Engineer: Which surface does this nanobody cover on its target, a DUF1858 domain-containing protein from Paenibacillus?

Target: MNKTLDLTKTVFDLCATDPEIIRIMQSLGFEQIANPVLLNTAGRIMTIPRGAKARGIDMDVIMDTFEREGYHVIGKEGNRNE

Starting nanobody: QVQLVETGGGLVQPGGSLRLSCTASGFTIINKGLTWYRQAPGKQRELVAVINKAENNKNYTDSVRGRFTISRDNTKNMVYLQMNSLKPEDTAVYYCNVARVKSWGQGTQVTVSS

Backbone model:
Amino acid sequence: MNKTLDLTKTVFDLCATDPEIIRIMQSLGFEQIANPVLLNTAGRIMTIPRGAKARGIDMDVIMDTFEREGYHVIGKEGNRNE
Amino acid sequence: QVQLVETGGGLVQPGGSLRLSCTASGFTIINKGLTWYRQAPGKQRELVAVINKAENNKNYTDSVRGRFTISRDNTKNMVYLQMNSLKPEDTAVYYCNVARVKSWGQGTQVTVSS
């Protein structure tokens, strides 16, 4: 069964559903993601794309890494014109 | 045509150093994130180091932090991995990877043996 990474969900929601996401994100440079205080506070409003931009981590690398771990990545856009 | 060629591996004693190089051809590494992976016999390929496209963020798996350094040379279209204080556990085939590029090179063998 393929796992799904929904980029529209908060970091808190993703990690609460699938703790393996914590390990993968730490390897990519999100070292604070394992801190339960920050996860329960900032993590409730942060998404992976926002966190990546704030930390200077390339989204393409994040998506490639999760895909190699067997995840199906969804929610890549929210792009809406007008 | 897109190619990645890893070089610089070899046989080294524990505590030694090696510098791996990866040459990309058929595309530019500018504006792309770069990663080194390694694969030991019988194990899955694992992420070792990552450097972002702006070259201001580098990260490493815990087992190599403080010993390995990733770097890039956009003008030569190359990525490097400086490996210091090598341990037998670092024995693996090392691969470079470029974000959004599906191709893998043949890798370069690093063997650390007492």

Analyst: A patch of helices and loops, numbered sequentially like the nanobody. The target's Leu28, Ile57 and Val61 offer hydrophobic surface, Arg55 and Gly56 expose backbone, and Asp58, Asp60, Asp64, Glu67 and Arg68 supply charge. The structures are computed, and each effect comes from comparing modelled interfaces, not from measurement.

Engineer: What about swapping the binder's Ile51 to Asn and Lys53 to Tyr, in CDR2?

Analyst: Ile51 grazes the target's Asp58, while Lys53 rests against it and hydrogen-bonds to it through the backbone. The pair is expected to hurt. No reliable pose emerges, perhaps because a positive charge is lost beside an acid.

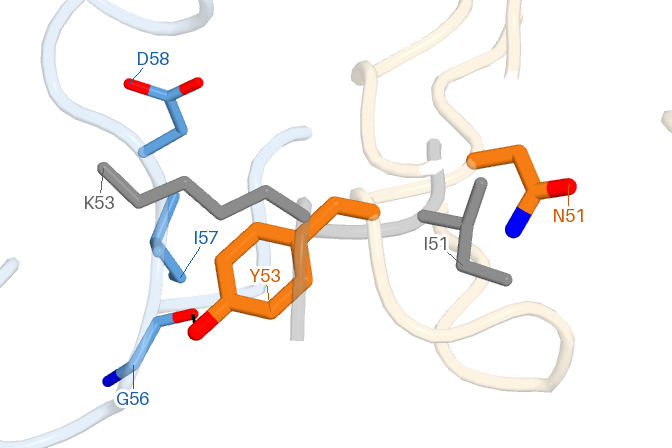
Lys53 to Tyr and Ile51 to Asn near the target's Gly56, Ile57 and Asp58, with old side chains gray, new ones orange and target residues blue. The close-ups each come from a single predicted structure, whose polar contacts are dashed; the text goes by what most predictions agree on, which may be fewer bonds.

Engineer: And Asn52 to Gly with Arg100 to Lys?

Analyst: Asn52 hydrogen-bonds to the target's Gly56 backbone. Arg100, in CDR3, lies against Asp60, and its backbone bonds to Asp64. This is a predicted loss, with uncertain placement. Glycine cannot make that side-chain bond, though either swap could be responsible.

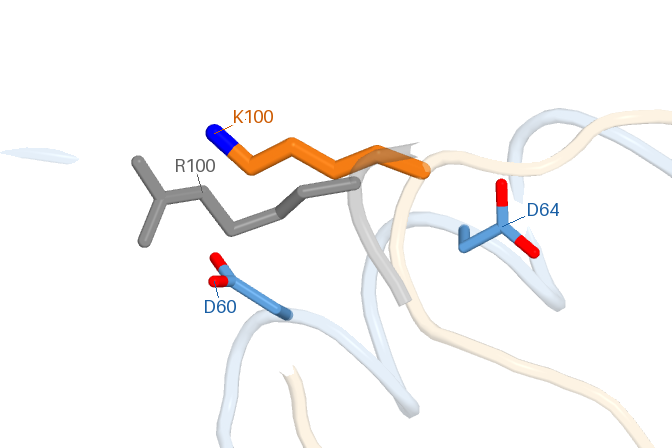
Arg100 to Lys beside the target's Asp60 and Asp64.

Engineer: How about Val50 to Ile and Ile51 to Pro?

Analyst: Val50 brushes the target's Ser27, Leu28 and Val61, and Ile51 brushes Asp58. The variant is expected to be a weaker binder. Its pose is unresolved, and proline may distort the strand leading into CDR2.

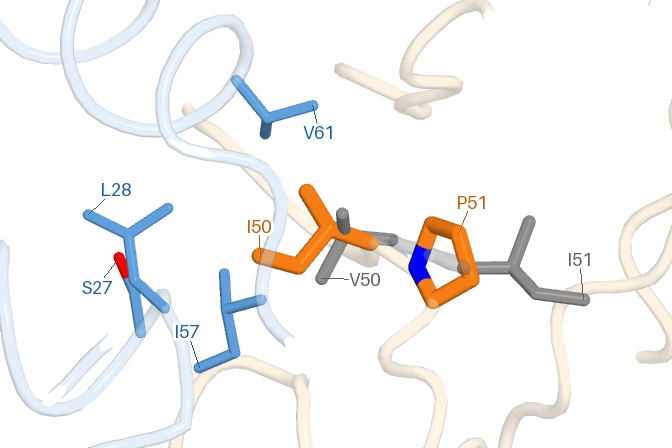
Val50 to Ile and Ile51 to Pro near the target's Ser27, Leu28, Ile57 and Val61.

Engineer: Lys53 to Arg, Glu55 to Arg and Arg100 to Gly?

Analyst: Lys53 meets the target's Asp58, Glu55 has no lasting partner, and Arg100 meets Asp60 and Asp64. The modelled interface deteriorates. No dependable contacts remain to explain it, but glycine could loosen CDR3.

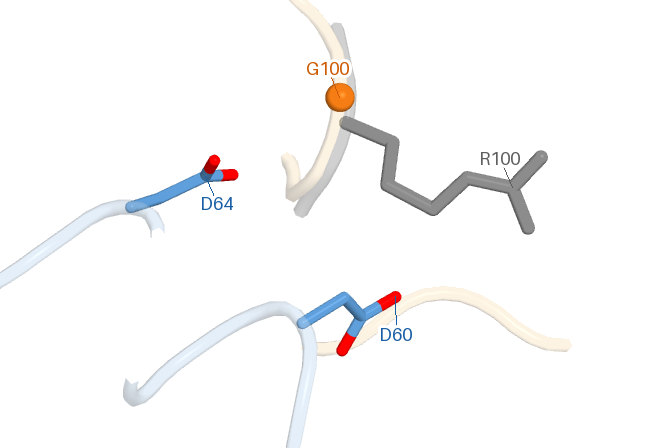
Arg100 to Gly beside the target's Asp60 and Asp64.

Engineer: Suppose Lys53 to Arg comes with Val50 to Pro.

Analyst: Those positions touch the target's Asp58 and the Leu28 area, respectively. The combination is predicted to impair binding. Docking is uncertain, and since arginine preserves the charge, proline in a strand is the likelier suspect.

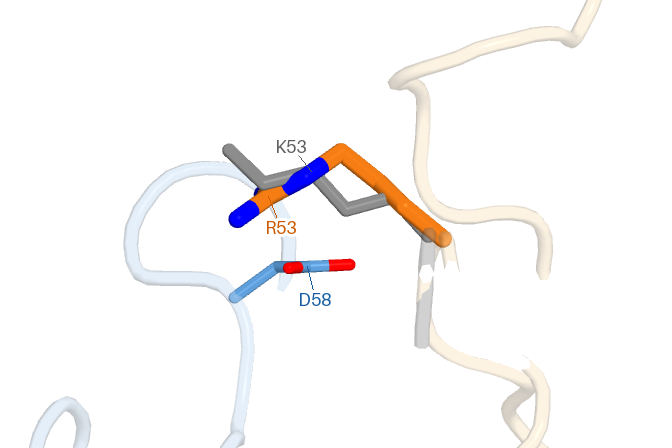
Lys53 to Arg near the target's Asp58, superposed on the earlier design's pose.

Engineer: What of Asn52 to Thr and Arg100 to Asn?

Analyst: The old residues bond to the target's Gly56 and Asp64, respectively. These swaps are expected to hurt. The nanobody finds no settled position, possibly because threonine cannot reach Gly56 as asparagine does.

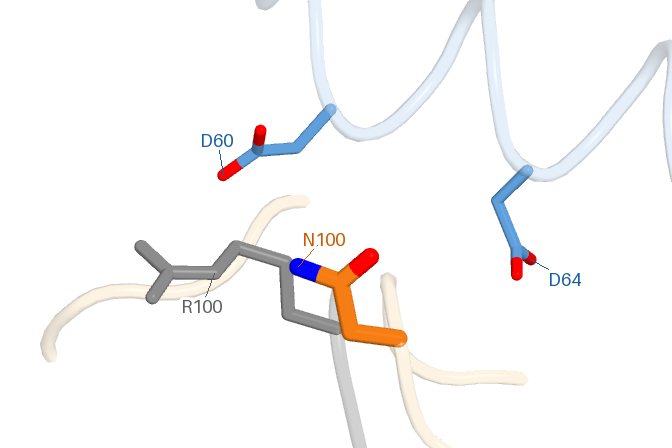
Arg100 to Asn beside the target's Asp60 and Asp64.

Engineer: Val50 to Arg, Asn57 to Ile and Arg100 to Glu?

Analyst: Val50 skims the target's Leu28 area, Asn57 bonds to the Arg55 backbone, and Arg100 sits by Asp60 and Asp64. A loss is predicted, so the starting design remains the current lead. The pose is unreliable, but arginine by hydrophobic residues and glutamate by acids both look mismatched.

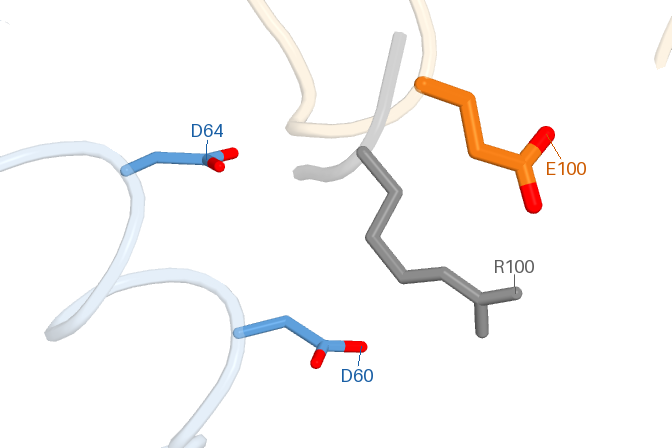
Arg100 to Glu near the target's Asp60 and Asp64, superposed on the earlier design's pose.

Engineer: What about Asn52 to Tyr, Ala99 to Pro and Arg100 to Asn?

Analyst: Asn52 bonds to the target's Gly56, Ala99 lies against Asp60 and Val61, and Arg100 meets Asp60 and Asp64. The predicted gain is large, and this becomes the current lead.

Tyr52 bonds to the target's Leu28 backbone and packs against Ile57 and Val61. Pro99 extends its packing to Asp64, while Asn100 has no steady contact. Elsewhere, the binder's Val50 settles against Leu28, Asn57 adds a bond to Gly56, and Lys102 forms a salt bridge with Asp64, though Arg65 loses its bridge to the target's Glu31.

Tyrosine plausibly covers hydrophobic surface while anchoring its hydroxyl, and proline may stiffen CDR3. Neither is isolated, but Asn100 also appeared in a predicted loss, so it seems insufficient alone.

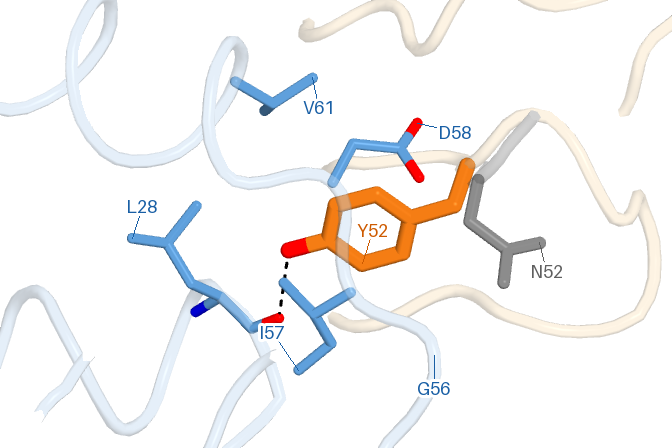
Asn52 to Tyr among the target's Leu28, Gly56, Ile57, Asp58 and Val61.

Engineer: From there, Asn57 to Gln and Asn97 to Ser?

Analyst: Asn57 bonds to the backbone of the target's Arg55 and Gly56, and Asn97 bonds to and presses against Arg68. The modelled interface improves, and both swaps join the current lead. Gln57 keeps only the Arg55 bond, Ser97 just grazes Asp64 and Arg68, and the binder's Arg65 regains its bridge to Glu31. That bridge may contribute, but the local contacts don't explain the gain.

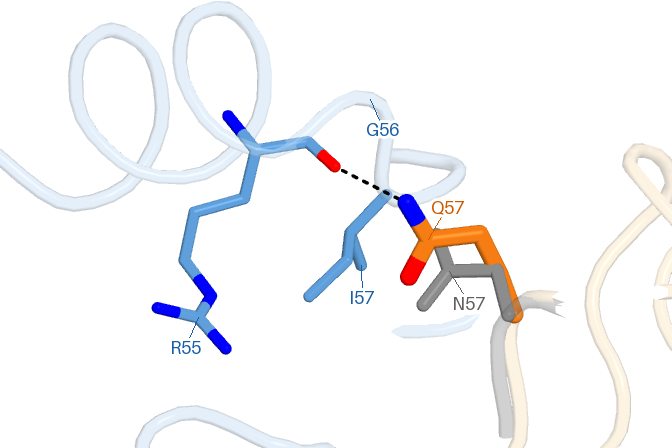
Asn57 to Gln beside the target's Arg55, Gly56 and Ile57.

Engineer: Val50 to Asp and Tyr52 to Ile?

Analyst: Val50 lightly touches the target's Ser27, Leu28 and Val61. Tyr52 bonds to Leu28 and lies against Ile57, Asp58 and Val61. The variant is expected to be a much weaker binder. No credible pose forms, plausibly because a charge enters a hydrophobic area as the ring leaves.

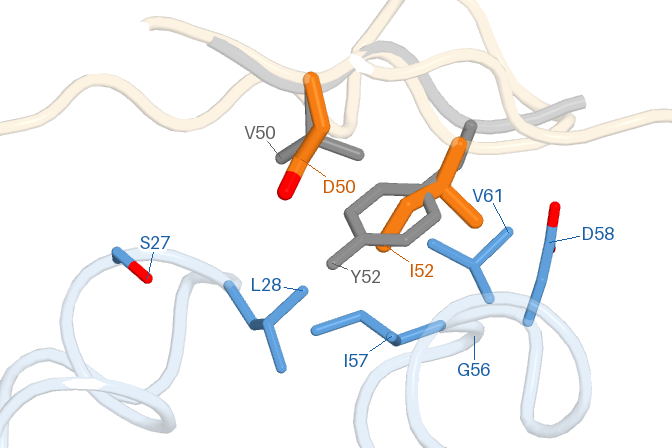
Tyr52 to Ile and Val50 to Asp near the target's Ser27, Leu28, Gly56, Ile57, Asp58 and Val61, superposed on the earlier design's pose.

Engineer: Pro99 to Asn and Lys102 to Tyr?

Analyst: Pro99 fits against the target's Asp60, Val61 and Asp64, and Lys102 forms salt bridges with Asp64 and Glu67. These swaps are expected to hurt badly. Placement becomes doubtful, probably because CDR3 gives up both rigidity and charge pairing.

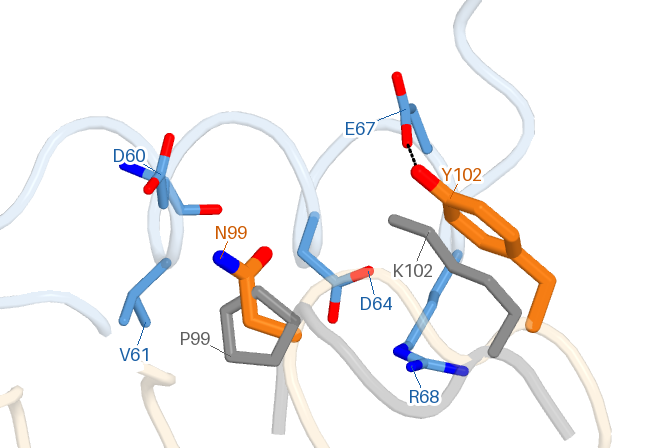
Pro99 to Asn and Lys102 to Tyr near the target's Asp60, Val61, Asp64, Glu67 and Arg68.

Engineer: Gly33 to Arg in CDR1, with Val50 to Leu and Val98 to Leu?

Analyst: Gly33 and Val98 use their backbones to bond to the target's Asp58 and Arg68, respectively, and Val50 skims the Leu28 area. A large loss is predicted, without a trustworthy pose. All three swaps add bulk, which may crowd the interface.

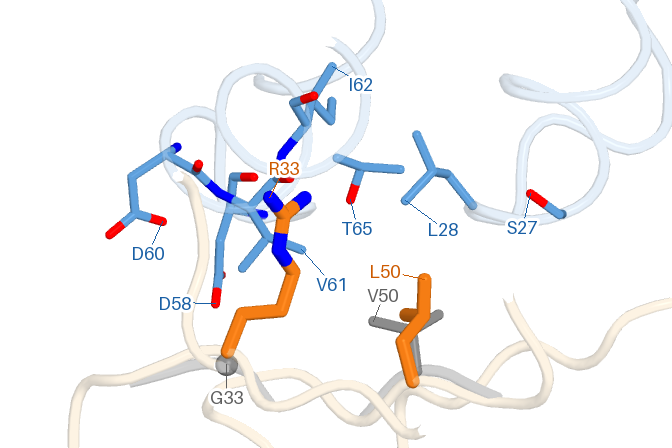
Gly33 to Arg and Val50 to Leu near the target's Ser27, Leu28, Asp58, Asp60, Val61, Ile62 and Thr65, superposed on the earlier design's pose.

Engineer: Tyr52 to Leu, Val101 to Ile and Ser103 to Arg?

Analyst: Tyr52 links the target's Leu28 to the Ile57 area, Val101's backbone bonds to Arg68, and Ser103 brushes Arg68. The set is predicted to impair binding, though the pose holds. Leu52 still packs against Ile57, Asp58 and Val61 but lacks the Leu28 bond. Ile101 and Arg103 preserve the old contacts, and Lys102 adds a backbone bond to Arg68. The missing hydroxyl is therefore a plausible cause.

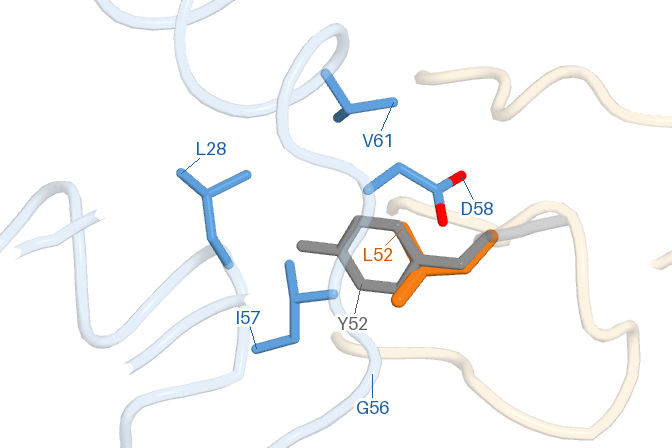
Tyr52 to Leu among the target's Leu28, Gly56, Ile57, Asp58 and Val61.

Engineer: What if Gly33 goes to Tyr and Tyr52 returns to Asn?

Analyst: Gly33 bonds to the target's Asp58, and Tyr52 spans Leu28, Ile57, Asp58 and Val61. The modelled interface deteriorates sharply, leaving no clear pose. Asparagine gives up the ring's packing, and position 33 may lack room for tyrosine.

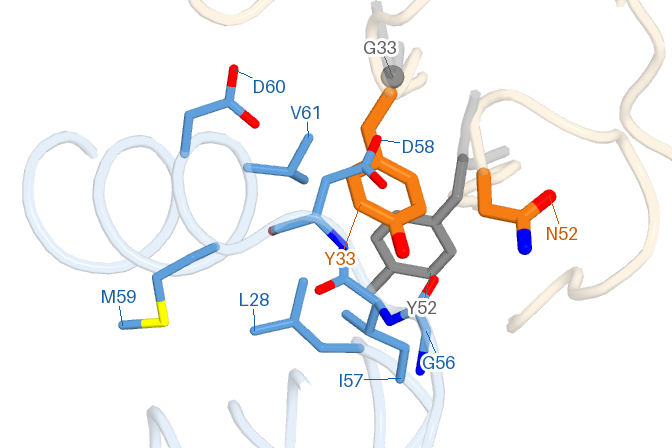
Tyr52 to Asn and Gly33 to Tyr near the target's Leu28 and Gly56 through Val61, superposed on the earlier design's pose.

Engineer: Tyr52 to Trp, Ser97 to Gly and Pro99 to Ser?

Analyst: Tyr52 holds its Leu28 bond and packing, Ser97 grazes the target's Asp64 and Arg68, and Pro99 rests on Asp60, Val61 and Asp64. This is a large predicted loss, with docking unresolved. Tryptophan may be too bulky, or CDR3 too flexible.

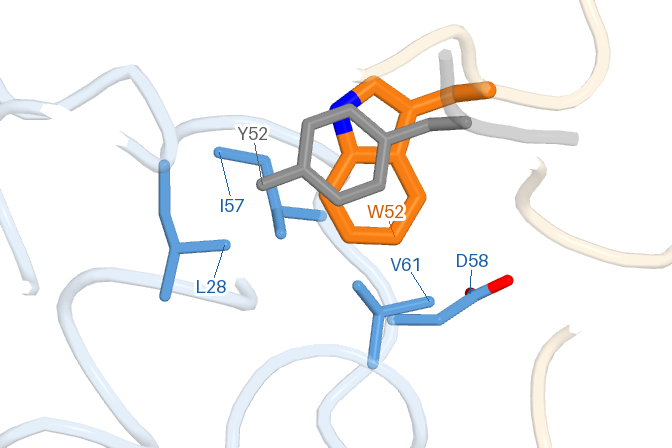
Tyr52 to Trp near the target's Leu28, Ile57, Asp58 and Val61.

Engineer: Ala54 to Asp and Gln57 to Val?

Analyst: Ala54 has no regular partner, and Gln57 bonds to the target's Arg55 backbone. The pair is expected to help, and both swaps are kept. Asp54 also lacks steady contact, Val57 only skims Arg55, Gly56 and Ile57, and the binder's Arg65 loses its bridge to Glu31. The contacts don't account for this gain, but they suggest that the bond and the bridge are dispensable.

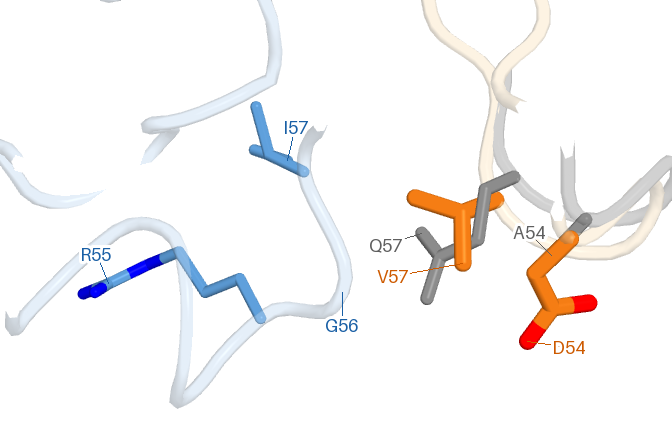
Gln57 to Val and Ala54 to Asp near the target's Arg55, Gly56 and Ile57.

Engineer: Which design comes out best overall?

Analyst: That one, carrying Tyr52, Asp54, Val57, Ser97, Pro99 and Asn100. It has a confidently modelled interface and is expected to be a much stronger binder than the start.

Final nanobody: QVQLVETGGGLVQPGGSLRLSCTASGFTIINKGLTWYRQAPGKQRELVAVIYKDENVKNYTDSVRGRFTISRDNTKNMVYLQMNSLKPEDTAVYYCSVPNVKSWGQGTQVTVSS

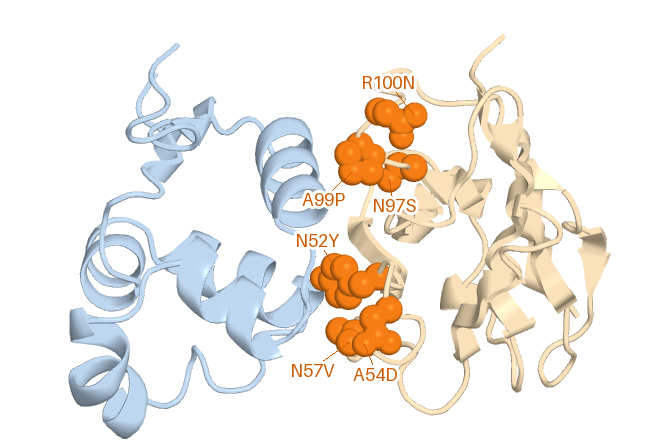
The final complex, with the target pale blue, the binder pale orange and side chains that differ from the start as orange spheres.

Engineer: So what does this target want from a binder?

Analyst: The predictions favor tyrosine at binder position 52, covering the target's Ile57 and Val61 while bonding to the Leu28 backbone. They favor compact Val50 against Leu28, Pro99 against Asp60, Val61 and Asp64, and positive Lys102 facing Asp64 and Glu67.

Around these, the backbones of the binder's Gly33 and Lys53 hold Asp58, and those of Val98 and Val101 hold Arg68, which Tyr37 and Trp104 also pack against. The binder's Leu47 rests on Ser27, and Asn59 bonds to the backbone of Gln26 and Ser27.

The predictions disfavor bulk at 33, charge at 50, proline at 50 or 51, and replacing Tyr52, Pro99 or Lys102. Since every variant combines swaps, each single-position preference remains an inference.